The target is a HEPN domain-containing protein from Sulfolobales.

Target sequence: MSFLKDRAEEFLDNARYDLSKGYYNLTLFNVEQFIQLYAKYILYLKSGDYPKTHNILDLLKNVQLLYGDRCDIKDFINKNRDFLYVIYFSYTQGRYFGTQFSKEDAERSINVAELFRDIGRCLIT

Starting nanobody, numbered sequentially along its chain: QLQLVESGGGLVQAGGSMRLSCAASRNIRDPLVGWHRQAPGKQRELVAKILGNVTFYADSVKGRFTISRDNTKNTVYLQMNSLKVEDTAVYYCAAVDLDTLKLYWGQGTQVTVSS

Modelled complex:
């Protein structure tokens, strides 16, 4: 199951690259992919399986339920709930609504991803 | 098959107010909903959108228009204040379903702002 972690890390690396090139919509897209796969990875480590949803809000709720309120996971979800919806819908907003995300949006998305990665490392150790 | 029905358009004098409604034929969990408009001779443009509690407005309408949602009625509203002749357009509602990510459009409602 290490392919979930490895693939997630590749998406985060791609997001950092996209930010550096000014590709802000791609930054949010790759952050969404990172969060989805990394959440599935840490759920798998705890229970041997993960939900088949791609909805990162549902996945993060499952992480909190399985691991408890450790490593600030509850606070992370509560503080970032609205922006996590923005991340989840980022591709469809760009595709269907013509949304051009700002540099600030892309930077925020990277910060959210990095924080979740740190929380996930804490949860599994 | 989701249907979106816009209402509330019509003729209004510049400086006036109008509220558009977009009613969905069924409940959709936390959809992305947007109002778009197409003025004569122009391309369709996003005016406002709502996703969860997060709203966004085009610069041309910021401070004058407000998007809101009433989940008990499956309806999204666009409150338009301080209307300008430039706001004259057909206004379309669009929604993206959270679970399927499918896009749905309404038929549009005409808003005409006279000087």
């Amino acid at each position: 199951m290490s392919f979930l972690k490895d693939r997630a890390e590749e998406f985060l690396d791609n997001a950092r690259y996209d930010l550096s090139k000014g590709y802000y919509n791609l930054t949010l897209f790759n952050v969404e992919q990172f969060i989805q796969l990394y959440a599935k990875y840490i759920l798998y480590l705890k229970s041997g399986d993960y939900p088949k949803t791609h909805n990162i809000l549902d996945l993060l709720k499952n992480v909190q339920l399985l691991y408890g309120d450790r490593c600030d996971i509850k606070d992370f979800i509560n503080k970032n709930r609205d922006f996590l919806y923005v991340i989840y819908f980022s591709y469809t907003q760009g595709r269907y609504f013509g949304t051009q995300f700002s540099k600030e949006d892309a930077e925020r998305s990277i910060n959210v991803a990095e924080l979740f990665r740190d929380i996930g490392r804490c949860l599994i150790t | 098959q989701l249907q979106l029905v816009e209402s509330g358009g019509g003729l209004v004098q510049a400086g006036g107010s109008m509220r558009l409604s977009c009613a969905a034929s069924r409940n959709i969990r936390d959809p992305l909903v947007g109002w778009h408009r197409q003025a004569p001779g122009k391309q369709r443009e996003l005016v406002a959108k709502i996703l969860g509690n997060v709203t966004f407005y085009a610069d041309s309408v910021k401070g004058r228009f407000t998007i809101s949602r009433d989940n008990t009625k499956n309806t999204v509203y666009l409150q338009m204040n301080s209307l300008k002749v430039e706001d004259t357009a057909v206004y379309y509602c669009a929604a993206v379903d959270l679970d399927t990510l499918k896009l749905y459009w309404g038929q549009g409602t005409q808003v005409t702002v006279s000087s």

Every structure and binding outcome here comes from a computational prediction, and none has been measured.

The first trial changes the binder's D to N at position 30, V to I at position 96 and L to K at position 101. D30 in CDR1 hydrogen-bonds to target Y85, while V96 and L101 in CDR3 rest against target F89 and T92. This combination is predicted to worsen binding, so the starting design remains the reference, the best design so far. The variant has no reliable placement on the target, and no single mutation can be blamed.

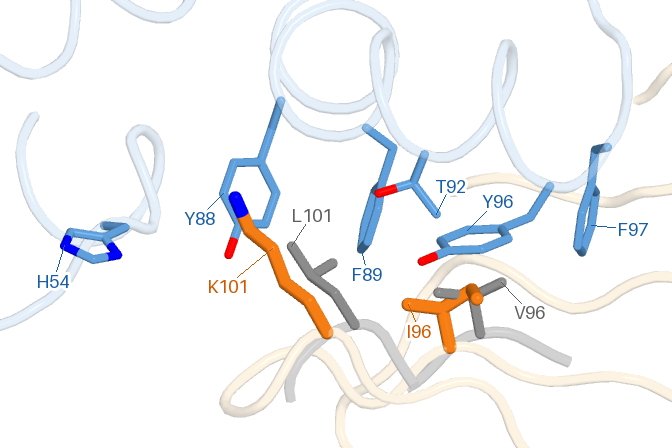
V to I at position 96 and L to K at position 101 near target F89 and T92, with old side chains gray, new ones orange and target residues blue. In every panel, a dashed line is a polar contact in that particular model; the text counts only contacts that most of the models share.

Next comes L to W at position 32, where the CDR1 leucine touches target F89, Q93 and F97. In a word, predicted binding is worse. The new contacts are uncertain, but tryptophan may be too bulky for the space among those residues.

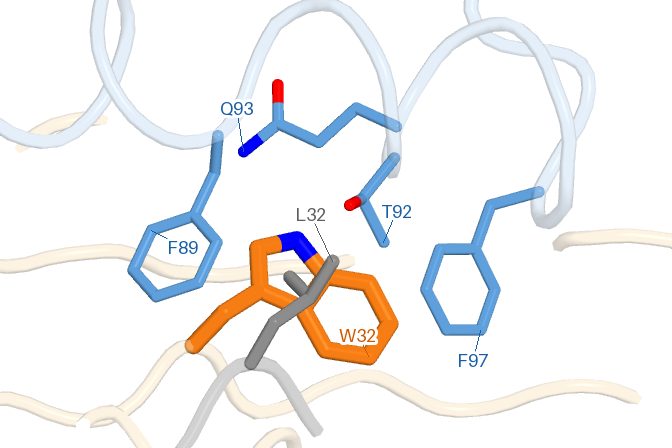
L to W at position 32, with target F89, T92, Q93 and F97.

The binder's L103, in CDR3, lies against target Y96. With L to Y at position 103, binding is expected to weaken greatly. No dependable bound arrangement emerges, and one possibility is that a rigid ring cannot settle where leucine does.

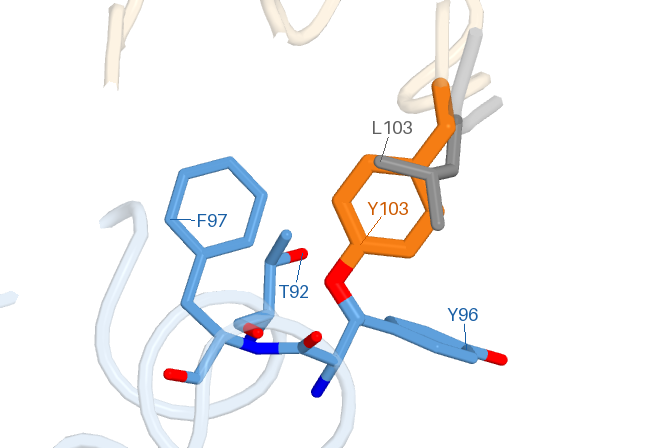
L to Y at position 103, with target T92, Y96 and F97.

D to N at position 30 now appears alone, replacing the aspartate that touches and hydrogen-bonds to target Y85. Applied to the reference, it disfavors predicted binding and leaves the binder's placement uncertain. The two side chains are similar in shape, so the neutral amide may be a poorer partner for the tyrosine hydroxyl in this setting.

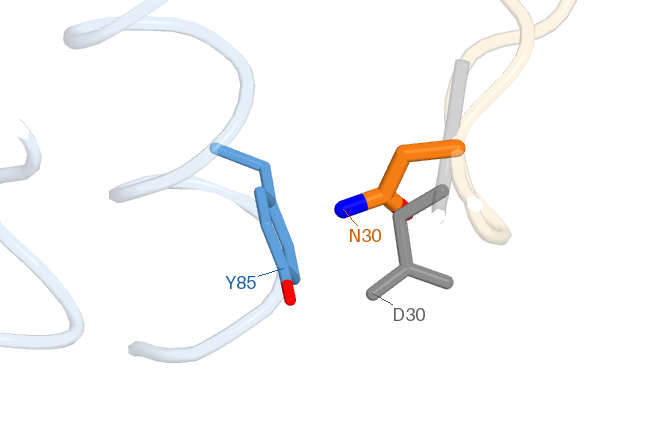
D to N at position 30, with target Y85.

N to R at position 53 alters a CDR2 residue that only grazes target D82. The prediction classes it as roughly affinity-neutral, and it is not kept. R53 does form a salt bridge with target D82, but the cost of desolvating the charges and ordering a long side chain may cancel the gain.

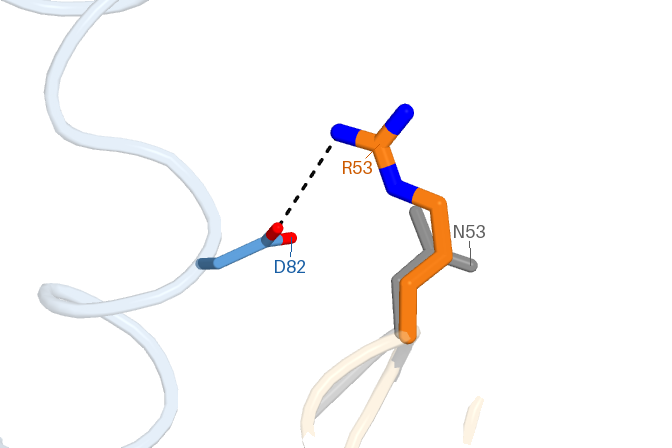
N to R at position 53, with target D82.

Consider L to D at position 103, again replacing the leucine beside target Y96. Modelled binding worsens, with no trustworthy bound structure to inspect. Since tyrosine also fares poorly here, the site probably prefers a moderately sized aliphatic side chain.

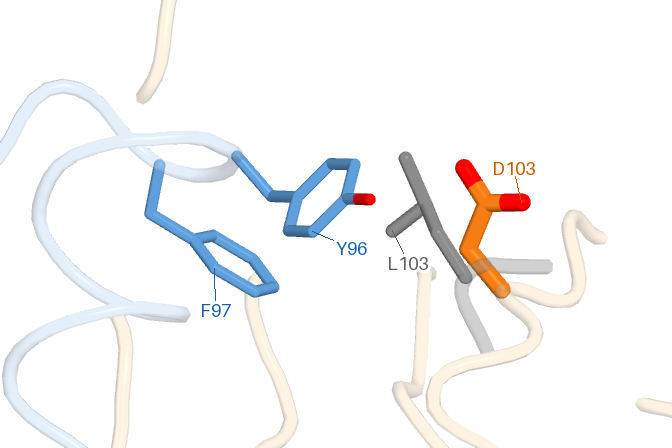
L to D at position 103, with target Y96 and F97.

V to L at position 54 lengthens a CDR2 side chain that contacts target V86. Predicted binding is far better, and this variant becomes the reference. L54 now leans on target D82 instead of V86. Its extra reach likely gives a snugger fit along the target helix, where even a charged residue offers some carbon surface.

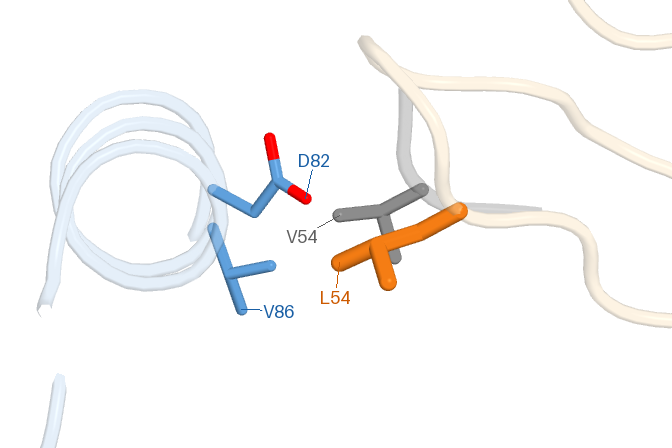
V to L at position 54, with target D82 and V86.

The next trial combines R to P at position 29, D to E at position 30 and L to R at position 32. In the reference, R29 forms a salt bridge with target D58, D30 hydrogen-bonds to target Y85, and L32 meets target F89, Q93 and F97. With these mutations, binding is expected to weaken sharply. The resulting complex is uncertain, though proline could distort CDR1 and arginine could put a charge in a largely nonpolar site.

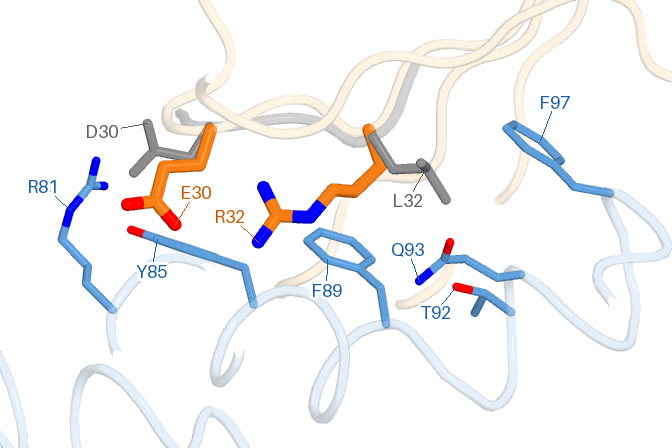
L to R at position 32 and D to E at position 30, with the variant overlaid on the earlier design's pose near target Y85, F89, Q93 and F97.

In CDR3, L to P at position 98 joins T to S at position 100 and L to D at position 103. L98 touches target Y85, Y88 and F89 and makes a backbone hydrogen bond to Y88. T100 has no lasting contact, and L103 meets target Y96. Applied to the reference, the set strongly disfavors computed binding. P98 keeps the hydrogen bond but lies against only target F89, while D103 stays beside target Y96. Reduced hydrophobic coverage of the target's rings is a plausible cause.

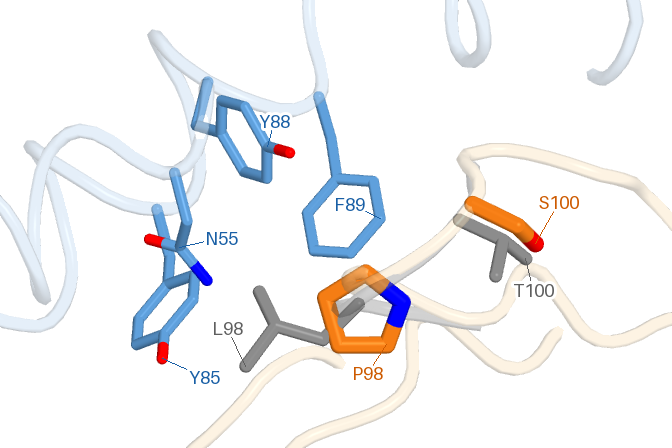
L to P at position 98 and T to S at position 100, with target N55, Y85, Y88 and F89.

Another trial makes G to M at position 34, N to H at position 53 and L to Y at position 98. G34 and N53 only brush target F97 and D82, respectively, while L98 covers target Y85, Y88 and F89. The prediction classes this variant as affinity-reducing. M34 reaches target F97, H53 hydrogen-bonds to target D82, and Y98 shifts toward target N55 and L57. Binder L103 and W105 also gain contact with target F97, but binder L32, L46 and K49 lose it. The new contacts may be displacing better-fitting ones.

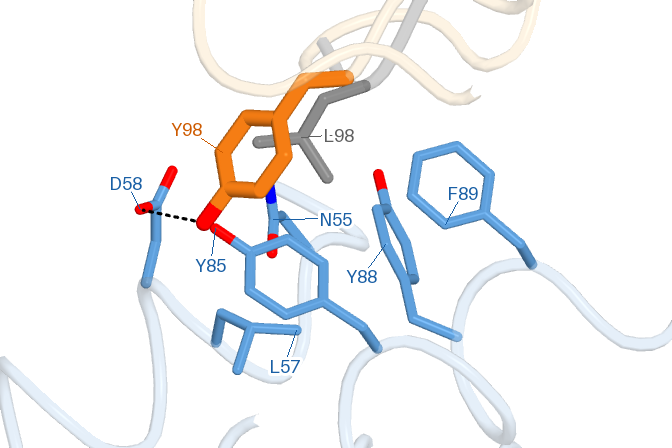
L to Y at position 98, with target N55, L57, Y85, Y88 and F89.

Consider D to F at position 30, G to H at position 52 and K to S at position 102. Of the old residues, only D30 has a steady partner, target Y85. Predicted binding improves, and all three mutations enter the reference. H52 settles against target D82 and Y85, while F30 and S102 make no persistent contact. Binder P31 now meets target Y85 and F89, although R29 loses its salt bridge and L98 leaves target Y85. Repacking around that tyrosine may outweigh the lost polar bonds, but the credit cannot be assigned to one mutation.

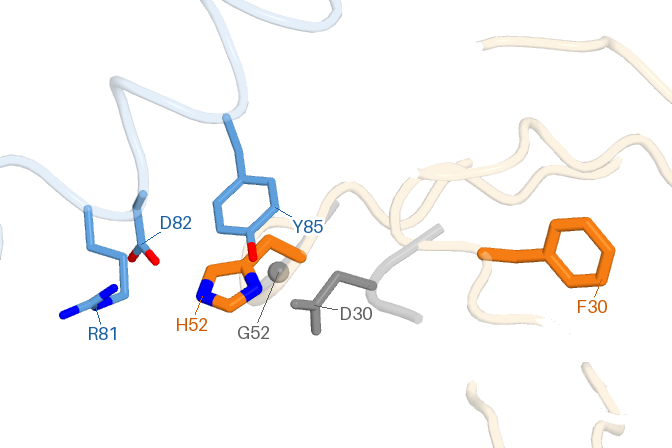
G to H at position 52 and D to F at position 30, with target R81, D82 and Y85.

K to V at position 49 replaces a CDR2 lysine that hydrogen-bonds to target Q93 and T99 and lies along target F97. The computed verdict is far worse. V49 still touches target F97 but makes neither hydrogen bond, which likely explains much of the drop. Binder P31 also parts from target Y85, and H52 from target D82.

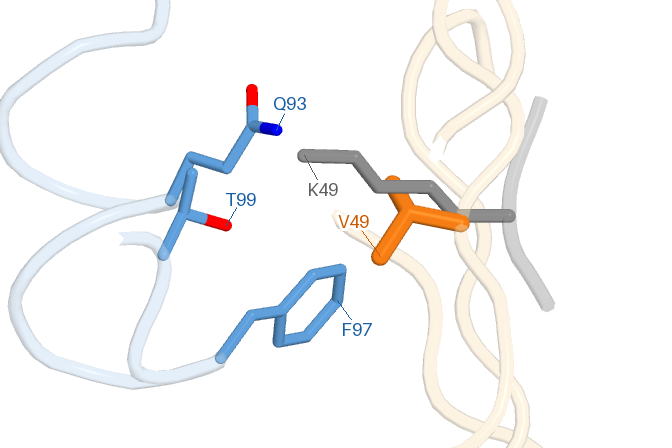
K to V at position 49, with target Q93, F97 and T99.

In the reference, binder V96 sits among target F89, T92 and F97. When V to R at position 96 is applied, binding is expected to weaken greatly. The binder cannot be placed reliably, perhaps because a long, charged side chain has neither room nor an acidic partner there.

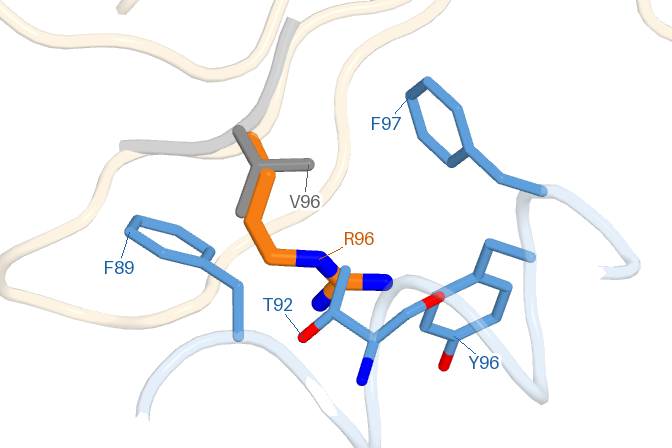
V to R at position 96, with the variant overlaid on the earlier design's pose near target F89, T92, Y96 and F97.

L to E at position 51 comes with N to R at position 53 and V to F at position 96. L51 contacts target Y85, V86 and F89, N53 skims target D82, and V96 meets target F89, T92 and F97. Together the mutations strongly disfavor predicted binding and yield no dependable complex. R53 alone is about neutral in an earlier reference, so suspicion falls on the charge at position 51, the bulk at position 96, or both.

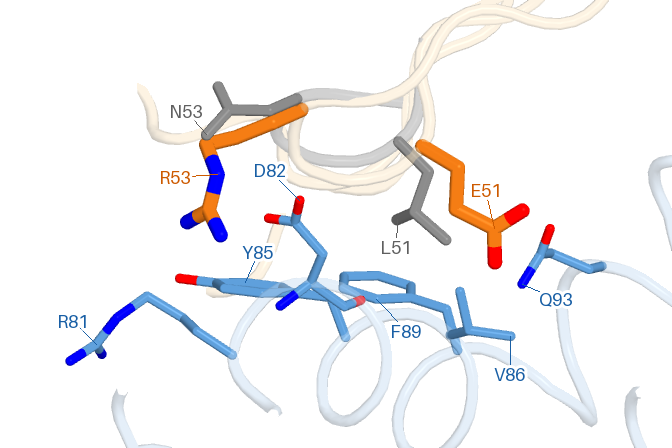
L to E at position 51 and N to R at position 53, with the variant overlaid on the earlier design's pose near target D82, Y85, V86 and F89.

H to L at position 52 exchanges the histidine lying against target D82 and Y85. This mutation is predicted to reduce affinity. L52 touches the same pair, yet binder P31 and L51 lose contact with target Y85 as L98 regains it. Histidine's flat, polar ring may better support the arrangement around the tyrosine.

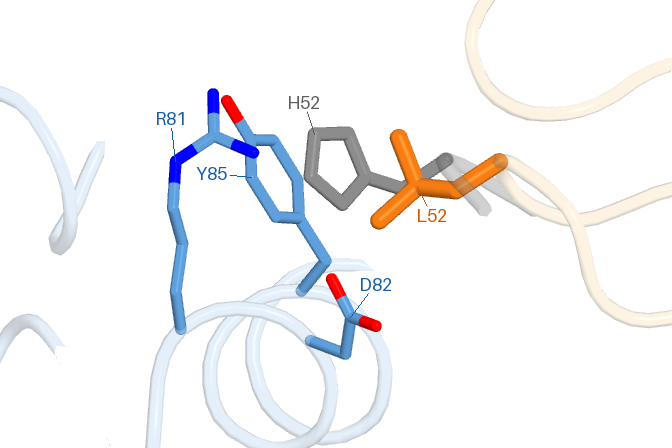
H to L at position 52, with target R81, D82 and Y85.

Now consider L to F at position 51, H to L at position 52 and V to L at position 96. L51 meets target Y85, V86 and F89, H52 meets target D82 and Y85, and V96 meets target F89, T92 and F97. Modelled binding is much worse. F51 adds a contact with target Q93, but L96 trades valine's partners for target Y96, and binder P31 and L32 both lose target F89. The larger side chains may push neighboring loops out of register.

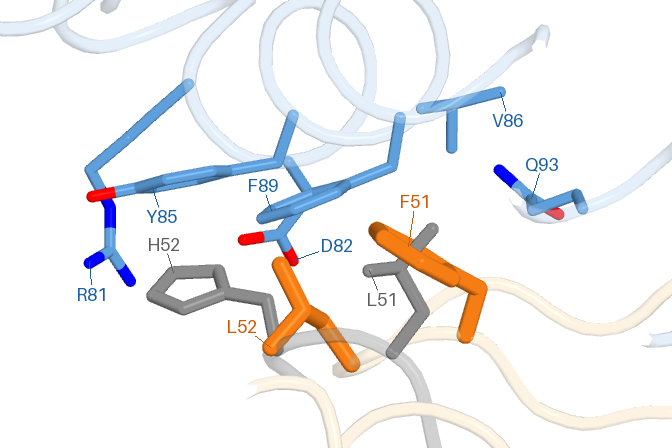
L to F at position 51 and H to L at position 52, with target D82, Y85, V86, F89 and Q93.

L to W at position 51 changes only the leucine that covers target Y85, V86 and F89. In short, predicted binding is far worse. W51 keeps those partners and reaches target Q93, but binder H52 loses target D82 and Y85, and P31 loses Y85 too. Despite new hydrogen bonds to the target backbone elsewhere, the large ring seems to cost its neighbors their fit.

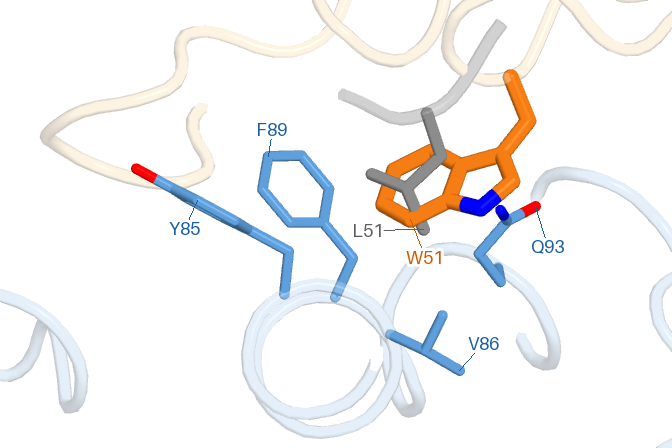
L to W at position 51, with target Y85, V86, F89 and Q93.

Binder D97, in CDR3, makes only glancing contact with target F89. With D to S at position 97, binding is expected to strengthen, and the variant becomes the reference. S97 touches target F89 just as lightly, so the contacts do not explain the gain. An effect on loop shape or local charge is possible.

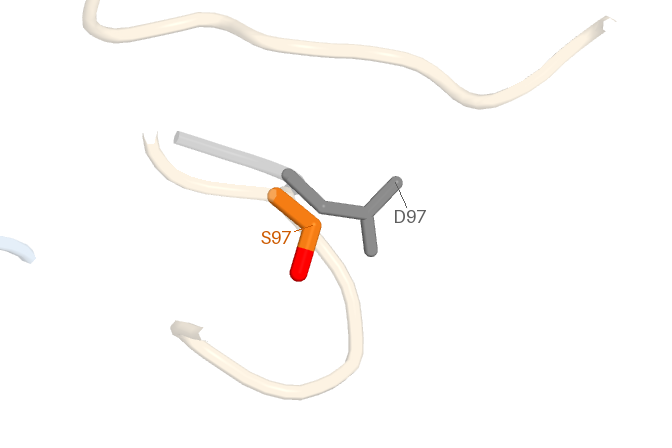
D to S at position 97, with no target residue near enough to be drawn.

G to L at position 34 is combined with L to Q at position 98 and D to I at position 99. G34 grazes target F97, L98 contacts target Y88 and F89 with a backbone hydrogen bond to Y88, and D99 sits near the similarly charged target D58. Applied to the reference, the set strongly disfavors predicted binding. L34 and I99 find no stable partner, Q98 only brushes target Y85, and binder L32 and K49 lose target F97. These losses probably outweigh any relief of charge repulsion.

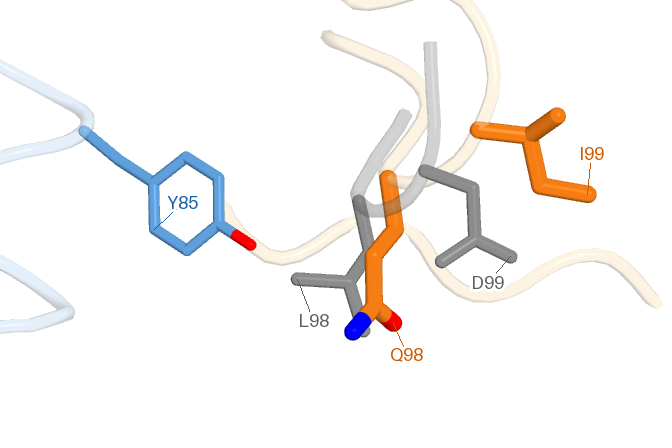
L to Q at position 98 and D to I at position 99, with the old binder overlaid on the new pose near target Y85.

The best design overall carries D to F at position 30, G to H at position 52, V to L at position 54, D to S at position 97 and K to S at position 102. It is predicted to bind far better than the start, and its interface is modelled with confidence.

Final sequence: QLQLVESGGGLVQAGGSMRLSCAASRNIRFPLVGWHRQAPGKQRELVAKILHNLTFYADSVKGRFTISRDNTKNTVYLQMNSLKVEDTAVYYCAAVSLDTLSLYWGQGTQVTVSS

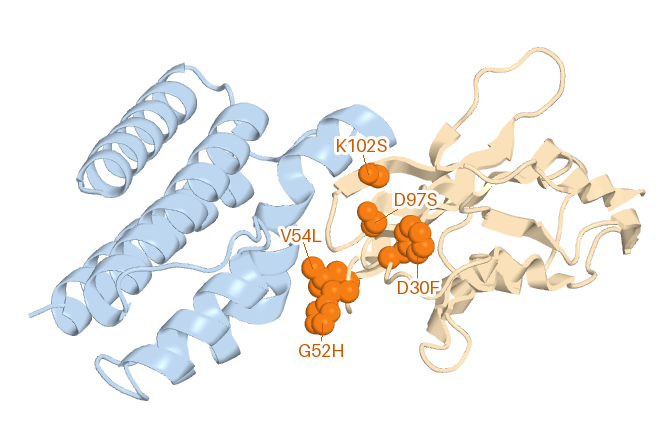
The whole final complex, with the target pale blue, the binder pale orange and side chains that differ from the start as orange spheres.

The predictions favor a binder that covers the target's helical, aromatic surface of Y85, Y88, F89, Y96 and F97 with small or medium nonpolar side chains. Binder P31, L32, L51, V96, L98 and L101 surround target F89, L103 covers target Y96, and H36, L46 and A94 border target F97. Lysine is favored at position 49, where it hydrogen-bonds to target Q93 and T99. Near target D82, leucine is preferred to valine at position 54 and histidine to leucine at position 52. Serine is preferred to aspartate at position 97, despite its minimal contact.

The predictions argue against large aromatic residues at binder positions 32, 51 and 103, against arginine at 96 or aspartate at 103, and against giving up the hydrogen bonds of K49. L98 also looks worth keeping, although its replacements appear only alongside other mutations. An added contact or salt bridge is not enough in itself, and the favored designs preserve the close fit around target F89 and F97.